Q: The target is a bacterial protein containing a polynucleotide kinase (PNKP) phosphatase domain, with this sequence: MFKAVIFDIDGTLADNSERQKYLSELRWDMFFNEMGNDYPVKEVLELYNLIRNSQQYKIIIVSGRPEKYKKLTEQWLTWNNIYYDDLYMRKDGDQRKDNVIKQEILKHIKEKYEISFAFDDRKSVVDMWRENGVFCFQCQDHNY

The starting binder is a nanobody: EVQLVESGGGLVQAGGSLRLSCVASGITLSKNYMAWYRQPPGNERDWVATILEDFIDYADSVKGRFTVSRDNAKNTLYLQMNSLEPEDTATYYCWDRRNRIWGQGTLVTVSS

In silico complex, binder last:
Amino acid sequence: MFKAVIFDIDGTLADNSERQKYLSELRWDMFFNEMGNDYPVKEVLELYNLIRNSQQYKIIIVSGRPEKYKKLTEQWLTWNNIYYDDLYMRKDGDQRKDNVIKQEILKHIKEKYEISFAFDDRKSVVDMWRENGVFCFQCQDHNY
Amino acid sequence: EVQLVESGGGLVQAGGSLRLSCVASGITLSKNYMAWYRQPPGNERDWVATILEDFIDYADSVKGRFTVSRDNAKNTLYLQMNSLEPEDTATYYCWDRRNRIWGQGTLVTVSS
Repeated sequence: MFKAVIFDIDGTLADNSERQKYLSELRWDMFFNEMGNDYPVKEVLELYNLIRNSQQYKIIIVSGRPEKYKKLTEQWLTWNNIYYDDLYMRKDGDQRKDNVIKQEILKHIKEKYEISFAFDDRKSVVDMWRENGVFCFQCQDHNY
Repeated sequence: EVQLVESGGGLVQAGGSLRLSCVASGITLSKNYMAWYRQPPGNERDWVATILEDFIDYADSVKGRFTVSRDNAKNTLYLQMNSLEPEDTATYYCWDRRNRIWGQGTLVTVSS
């Protein structure tokens, strides 16, 4: 099986801090439709590029973003030269917590890949990676 | 040089319609990630609509009343605004998300 590395998007590759105000206002339409305005997190992107250029790993992106925003997400990744071997997203209408969704995705990833490590920001998801034997770098100090 | 120029604003009575235009130069609009925003007097800019190829989405406040479209031959983005309400009074801007370029805006005033 190919070795792979997992990257989260929001709060890991993408700085979504400017959009957080829309969640407190319950403006989900604004929160998701403004995702194309995010800047990449420079330090995470630098590590991504080192890992990609090593040619030793497949790159797997695992995101809690709903699949209806897949085209917007893929365009943002392309603009920032973030290439990947697989992209997994939340099924539309699935309102379960990110850690539950990503644990199910992990089962599918393990059928294709040997997971070396993951990058994520959200504590509940970081804990889920670690509890399932995946070494995880927490890229931001987010407790939510 | 990328440049966006909005037009079509004006004074209209409630219930009326207007069509705004955004003429682009320096980019090919058909592949660009474009949006309409508006700024009501004394308020921050607020998102109205997004278009990227065949993906189109609208803010809840305008859904069903506003329609975004484009004419690739004229490199022009349109916003058709129907059933206008006084709350739609704002300066309307087009936005190129990739280049982060705003137009100068066009004022729409809806009288009661």

A: All structures and binding outcomes here are computed, and none has been checked by experiment.

Q: Numbered sequentially along the chain, the binder's R100 lies in CDR3, hydrogen bonding to the backbone of target N37 and resting against Y39. How would R100->N fare against the template, meaning the best design so far?

A: Likely worse. The variant has no reliable predicted pose. Asparagine may be too short to reach both partners.

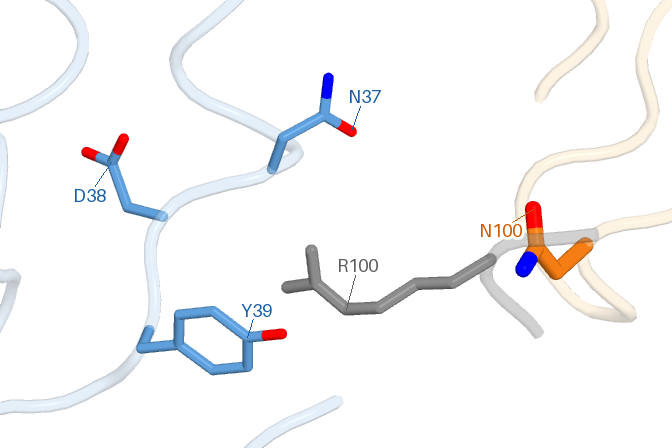
R100->N near target N37, D38 and Y39, with the old side chain gray, the new one orange and target residues blue. Throughout, dashed lines are the polar contacts of just the one model drawn; a bond that most other predictions lack is treated as absent in the text.

Q: Also in CDR3, R98 lies against target W79. Could R98->E/R100->I, which again replaces the arginine beside Y39, give a tighter hold?

A: No, the predicted hold is looser, and the binder's placement is uncertain. Arginine suits aromatic faces, so either loss could matter.

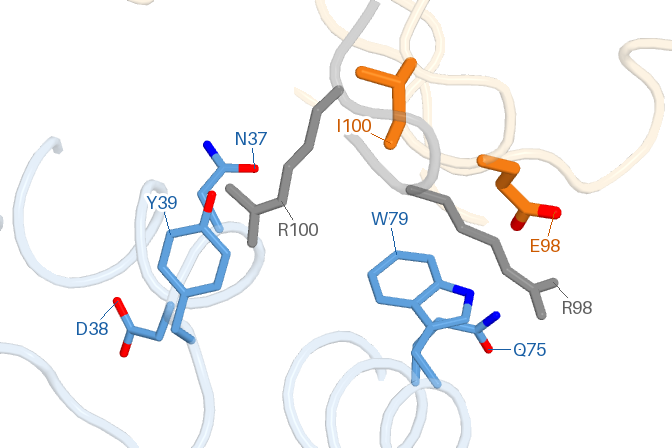
R98->E/R100->I with target N37, D38, Y39, Q75 and W79.

Q: In CDR2, D54 forms a salt bridge with target K71. Would D54->L beat the template?

A: Probably not; it is predicted to fall short, with no dependable pose. This variant cannot separate losing the charge from putting a greasy side chain beside lysine.

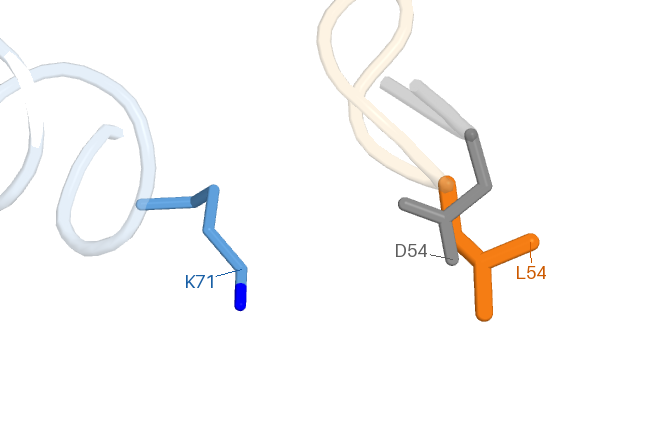
D54->L beside target K71.

Q: The binder's T50, in CDR2, only grazes target N33. If I introduce T50->L, does binding go down?

A: Yes, predicted binding drops. No clear pose emerges, though leucine may be too bulky or too nonpolar here.

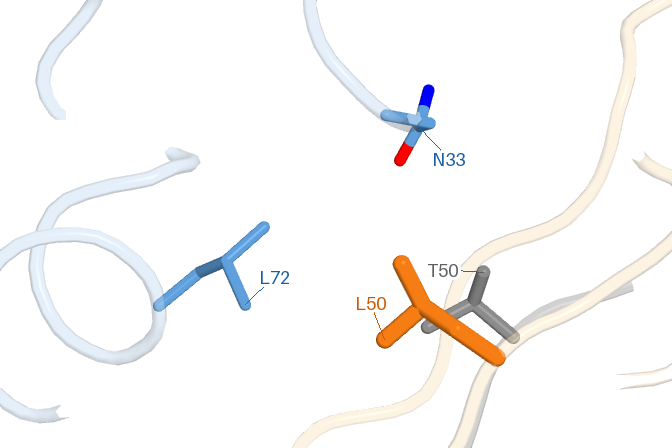
T50->L with target N33 and L72.

Q: In CDR2, F55 touches target L72 and D57 hydrogen bonds to target N33. How would F55->Y/D57->N compare?

A: Likely worse than the template, without a trustworthy pose. Both mutations are conservative, one adding a hydroxyl and one removing a charge, and their effects cannot be told apart.

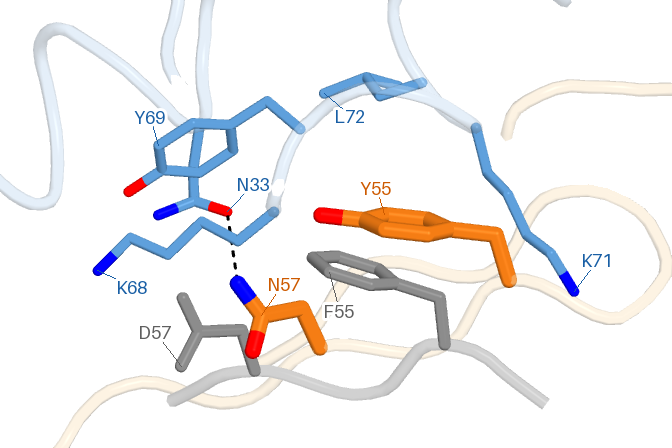
F55->Y/D57->N with target N33, K68, Y69, K71 and L72.

Q: Y33 in CDR1 sits against target G36, L72 and W79, and L52 in CDR2 against K71, L72 and Q75. Could Y33->R/L52->F tighten the hold?

A: No, a far looser hold is predicted, and the pose is unresolved. Arginine may suit that largely nonpolar patch poorly, or phenylalanine may crowd the target helix.

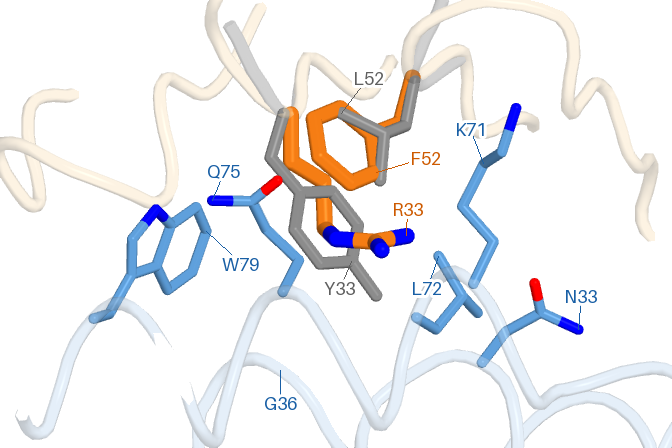
Y33->R/L52->F laid onto the template's pose, with target N33, G36, K71, L72, Q75 and W79.

Q: Would D57->N/R100->S, changing the residues that hydrogen bond to target N33 and N37, beat the template?

A: Probably not; it is predicted to fall far short. There is no convincing pose to inspect, but weakening CDR2 and CDR3 contacts together could explain it.

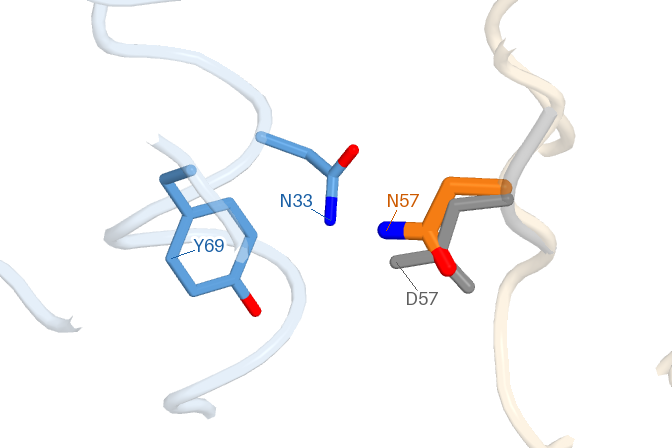
D57->N from this variant, laid onto the template's pose, with target N33 and Y69.

Q: If I change only that partner of target N33, with D57->S, does binding go down?

A: Yes, it drops in the prediction, and the pose is again uncertain. Serine can hydrogen bond too, so aspartate's reach or charge probably matters.

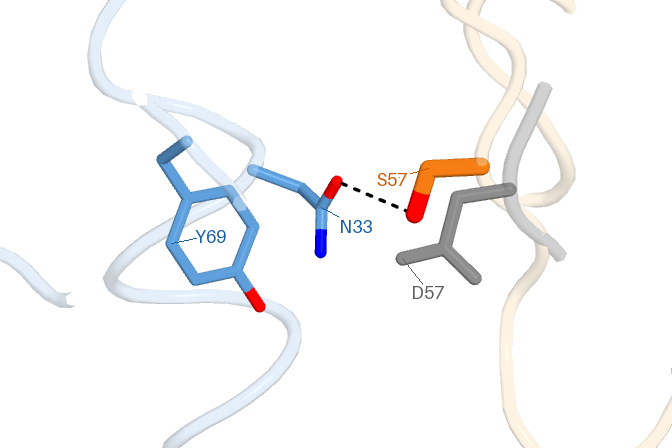
D57->S with target N33 and Y69.

Q: R97 in CDR3 hydrogen bonds to the backbone of target N33. How would R97->A fare?

A: Likely better, and it becomes the template. Alanine nestles against target W79. The binder's Y33 gains hydrogen bonds to the backbone of target N33 and G36, and its D57 gains a salt bridge with K68. Removing the long arginine plausibly lets the surfaces settle closer.

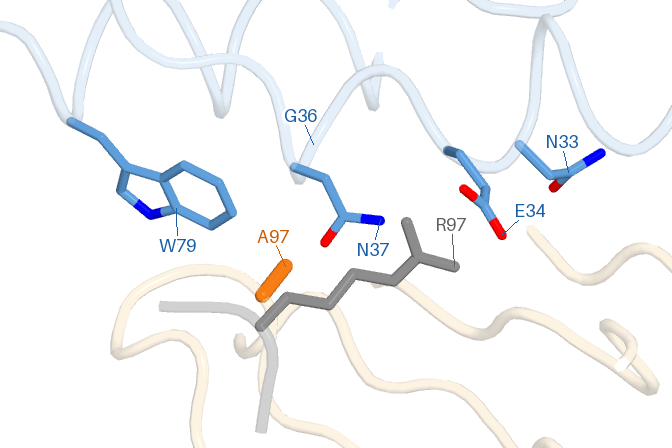
R97->A with target N33, E34, G36, N37 and W79.

Q: In this template, the binder's T50 hydrogen bonds to target N33 and touches L72. Could T50->V give a tighter hold?

A: No, the modelled hold is looser. Valine only brushes N33. The binder's Y33 loses its bond to target G36, although its Y37 gains one to N37. Valine nearly matches threonine in shape, which suggests the hydroxyl matters, consistent with the leucine result.

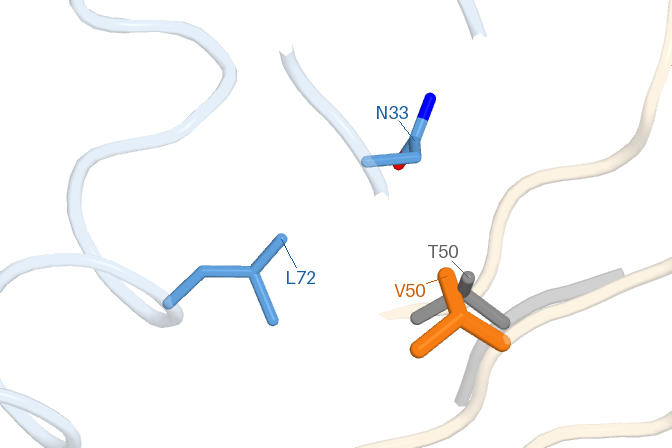
T50->V with target N33 and L72.

Q: E53 in CDR2 forms a salt bridge with target K71, while D57 engages N33 and K68. Would E53->A/D57->H beat the template?

A: Probably not; it is expected to be far weaker and has no reliable pose. Both mutations remove an acid facing a target lysine, a likely cost, though their shares are unknown.

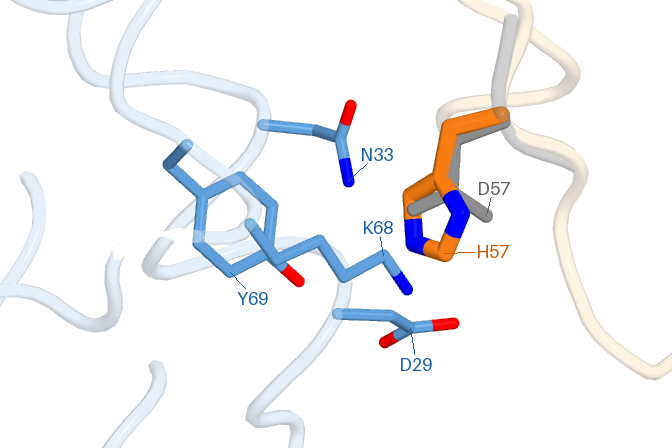
D57->H from this variant, laid onto the template's pose, with target D29, N33, K68 and Y69.

Q: In CDR1, T28 makes no lasting target contact, while Y33 bonds to the backbone of target N33 and G36 and touches L72 and W79. With T28->I/Y33->W, does binding go down?

A: No, predicted binding goes up, and both mutations join the template. W33 gives up those hydrogen bonds but covers target M35, G36, L72, Q75 and W79, and the binder's R100 gains a hydrogen bond to Y39. I28 still has no steady contact. The broader ring is a plausible cause, but neither mutation is tested alone.

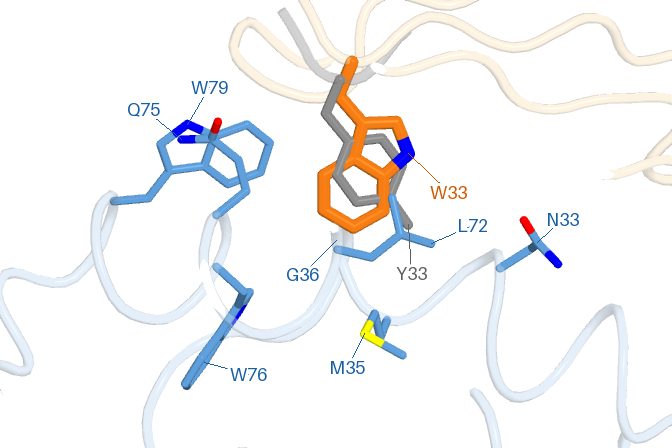
Y33->W from this variant, with target N33, M35, G36, L72, Q75, W76 and W79.

Q: The binder's A97 rests on target W79. How would A97->D fare?

A: Likely far worse than the template. Aspartate still touches W79 and also reaches G36, so lost packing is not the explanation. Burying a charge there without a partner is probably costly, which may also have counted against arginine.

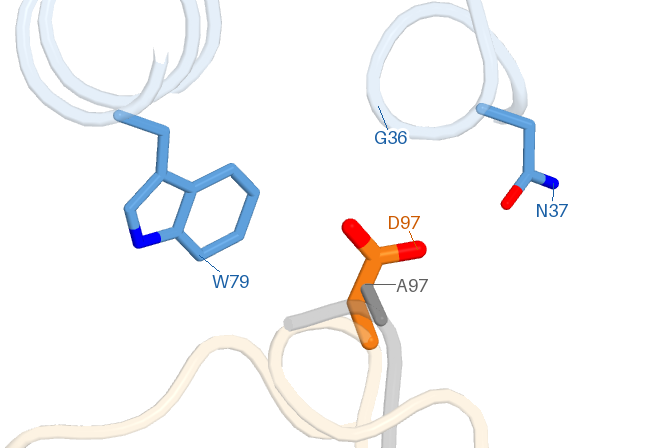
A97->D with target G36, N37 and W79.

Q: Could D54->S, at the CDR2 aspartate paired with target K71, tighten the hold?

A: No, the predicted hold stays similar, and the template keeps D54. Serine hardly reaches K71, the binder's E53 now leans against that lysine, and R100 loses its bond to target Y39. The D54 salt bridge seems dispensable, so leucine's earlier trouble may have been bulk or greasiness.

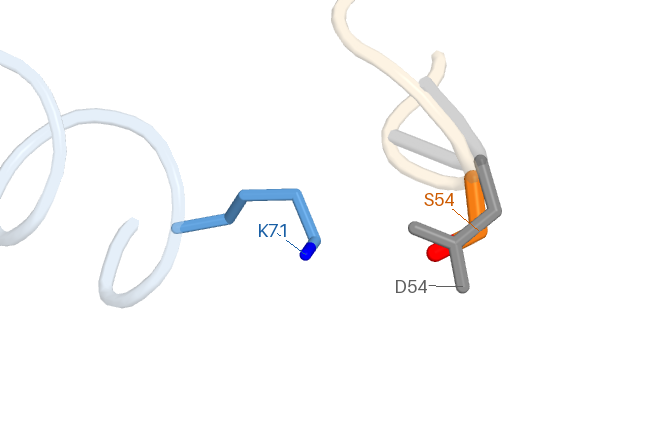
D54->S beside target K71.

Q: The binder's D57 touches and hydrogen bonds to target N33 and pairs with K68. Would D57->F beat the template?

A: Probably not; it is predicted to fall short. The ring finds target L72 but replaces neither polar interaction. The binder's D54 loses its salt bridge and F55 leaves target K68 and Y69, although W95 gains a hydrogen bond to N37. The bulk seems to unsettle CDR2.

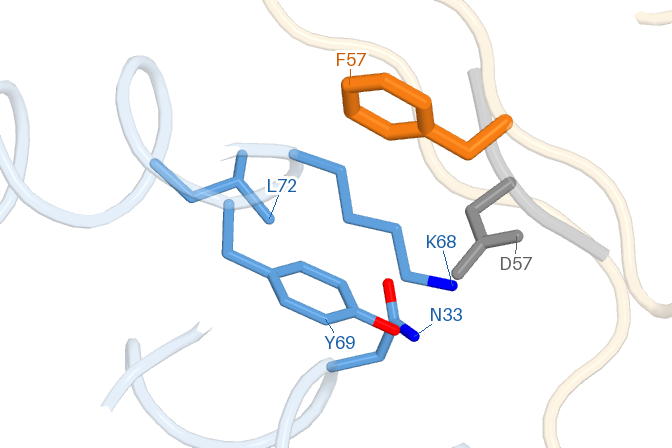
D57->F with target N33, K68, Y69 and L72.

Q: The binder's F55 now lies among target K68, Y69, K71 and L72. If I introduce F55->E, does binding go down?

A: Yes, it drops sharply in the prediction. Glutamate touches only K71. The binder's D57 loses its bonds to N33 and K68, and R100 its bond to Y39, while W95 gains one to N37. Despite the lysines, this site appears to want a ring against their carbon chains and L72.

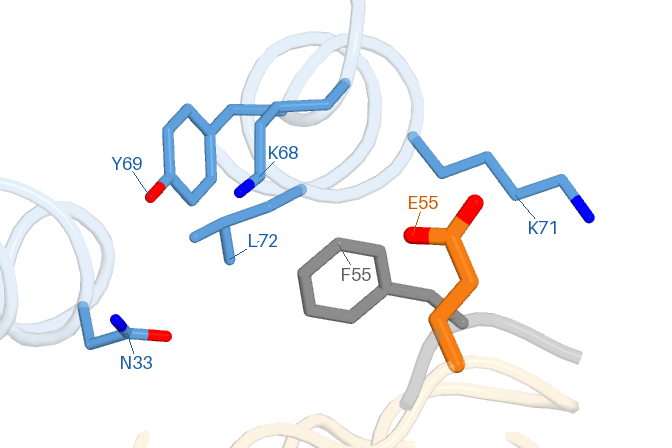
F55->E with target N33, K68, Y69, K71 and L72.

Q: The binder's L52 meets target K71, L72 and Q75, and its R100 touches and bonds to Y39. How would L52->W/R100->M fare?

A: Likely far worse, with no credible pose. Tryptophan may overfill leucine's space, and methionine cannot reproduce arginine's hydrogen bonding. Either could be responsible.

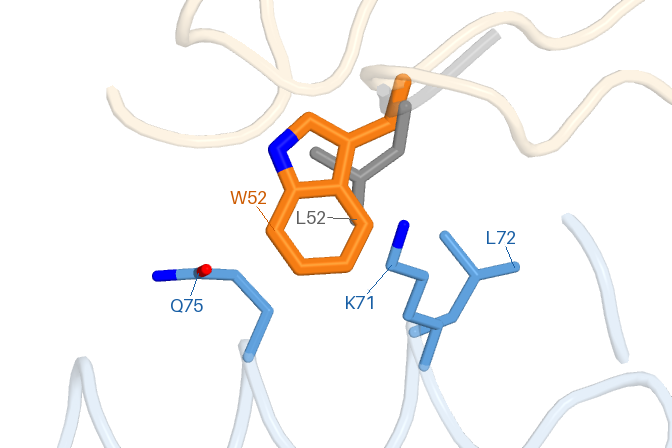
L52->W from this variant, with target K71, L72 and Q75.

Q: Could D57->Y, replacing the binder's link to target N33 and K68, give a tighter hold?

A: No, a looser hold is predicted. Tyrosine bonds to the backbone of K68 and touches L72, but the binder's D54 loses its salt bridge. The framework contacts shift too: Y37 loses its bond to target E34 and takes over M30 from W47, while E44 pairs with target R27 but nears the like-charged E25. A ring here seems to displace the binder.

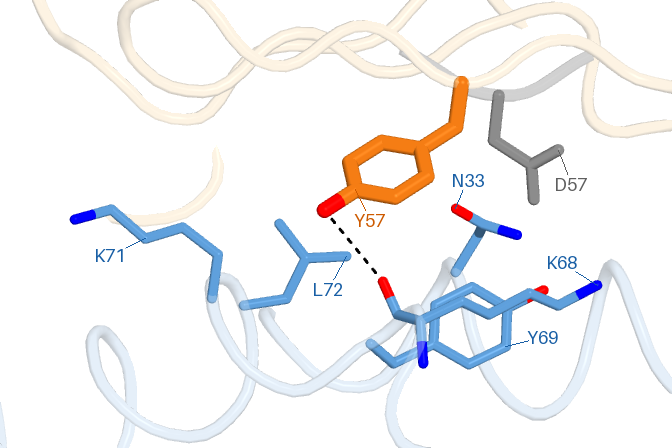
D57->Y with target N33, K68, Y69, K71 and L72.

Q: Which design is best overall?

A: The one carrying T28->I/Y33->W/R97->A. It is predicted to bind far better than the start, though its modelled interface is only moderately confident. Its sequence is: EVQLVESGGGLVQAGGSLRLSCVASGIILSKNWMAWYRQPPGNERDWVATILEDFIDYADSVKGRFTVSRDNAKNTLYLQMNSLEPEDTATYYCWDARNRIWGQGTLVTVSS

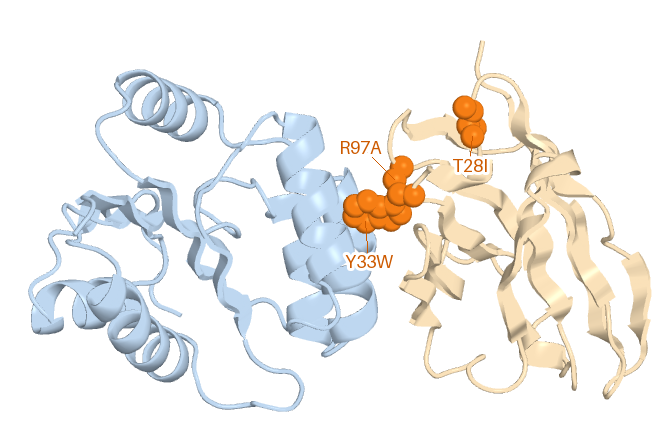
The final complex, with the target pale blue, the binder pale orange and side chains that differ from the start as orange spheres.

Q: What does this target want from a binder?

A: The predictions favor nonpolar cover over the helical patch around target G36, L72 and W79. That means a broad aromatic at binder position 33, a small uncharged residue at 97, and the ring of F55 reaching toward target K68 and Y69. Leucine fits at 52, where larger rings appear only in weaker double mutants.

Around that patch, they favor specific polar partners: the binder's T50 hydroxyl for target N33, D57 for N33 and K68, and R100 for Y39. The binder's E53 pairs with target K71, and position 54 tolerates aspartate or serine. Framework Y37 and W47 meet the target helix spanning D29 to E34, though no variant tests them.

The predictions argue against charge at binder position 97, glutamate at 55, nonpolar replacements at 50, leucine at 54, and trading D57 for serine or an aromatic ring.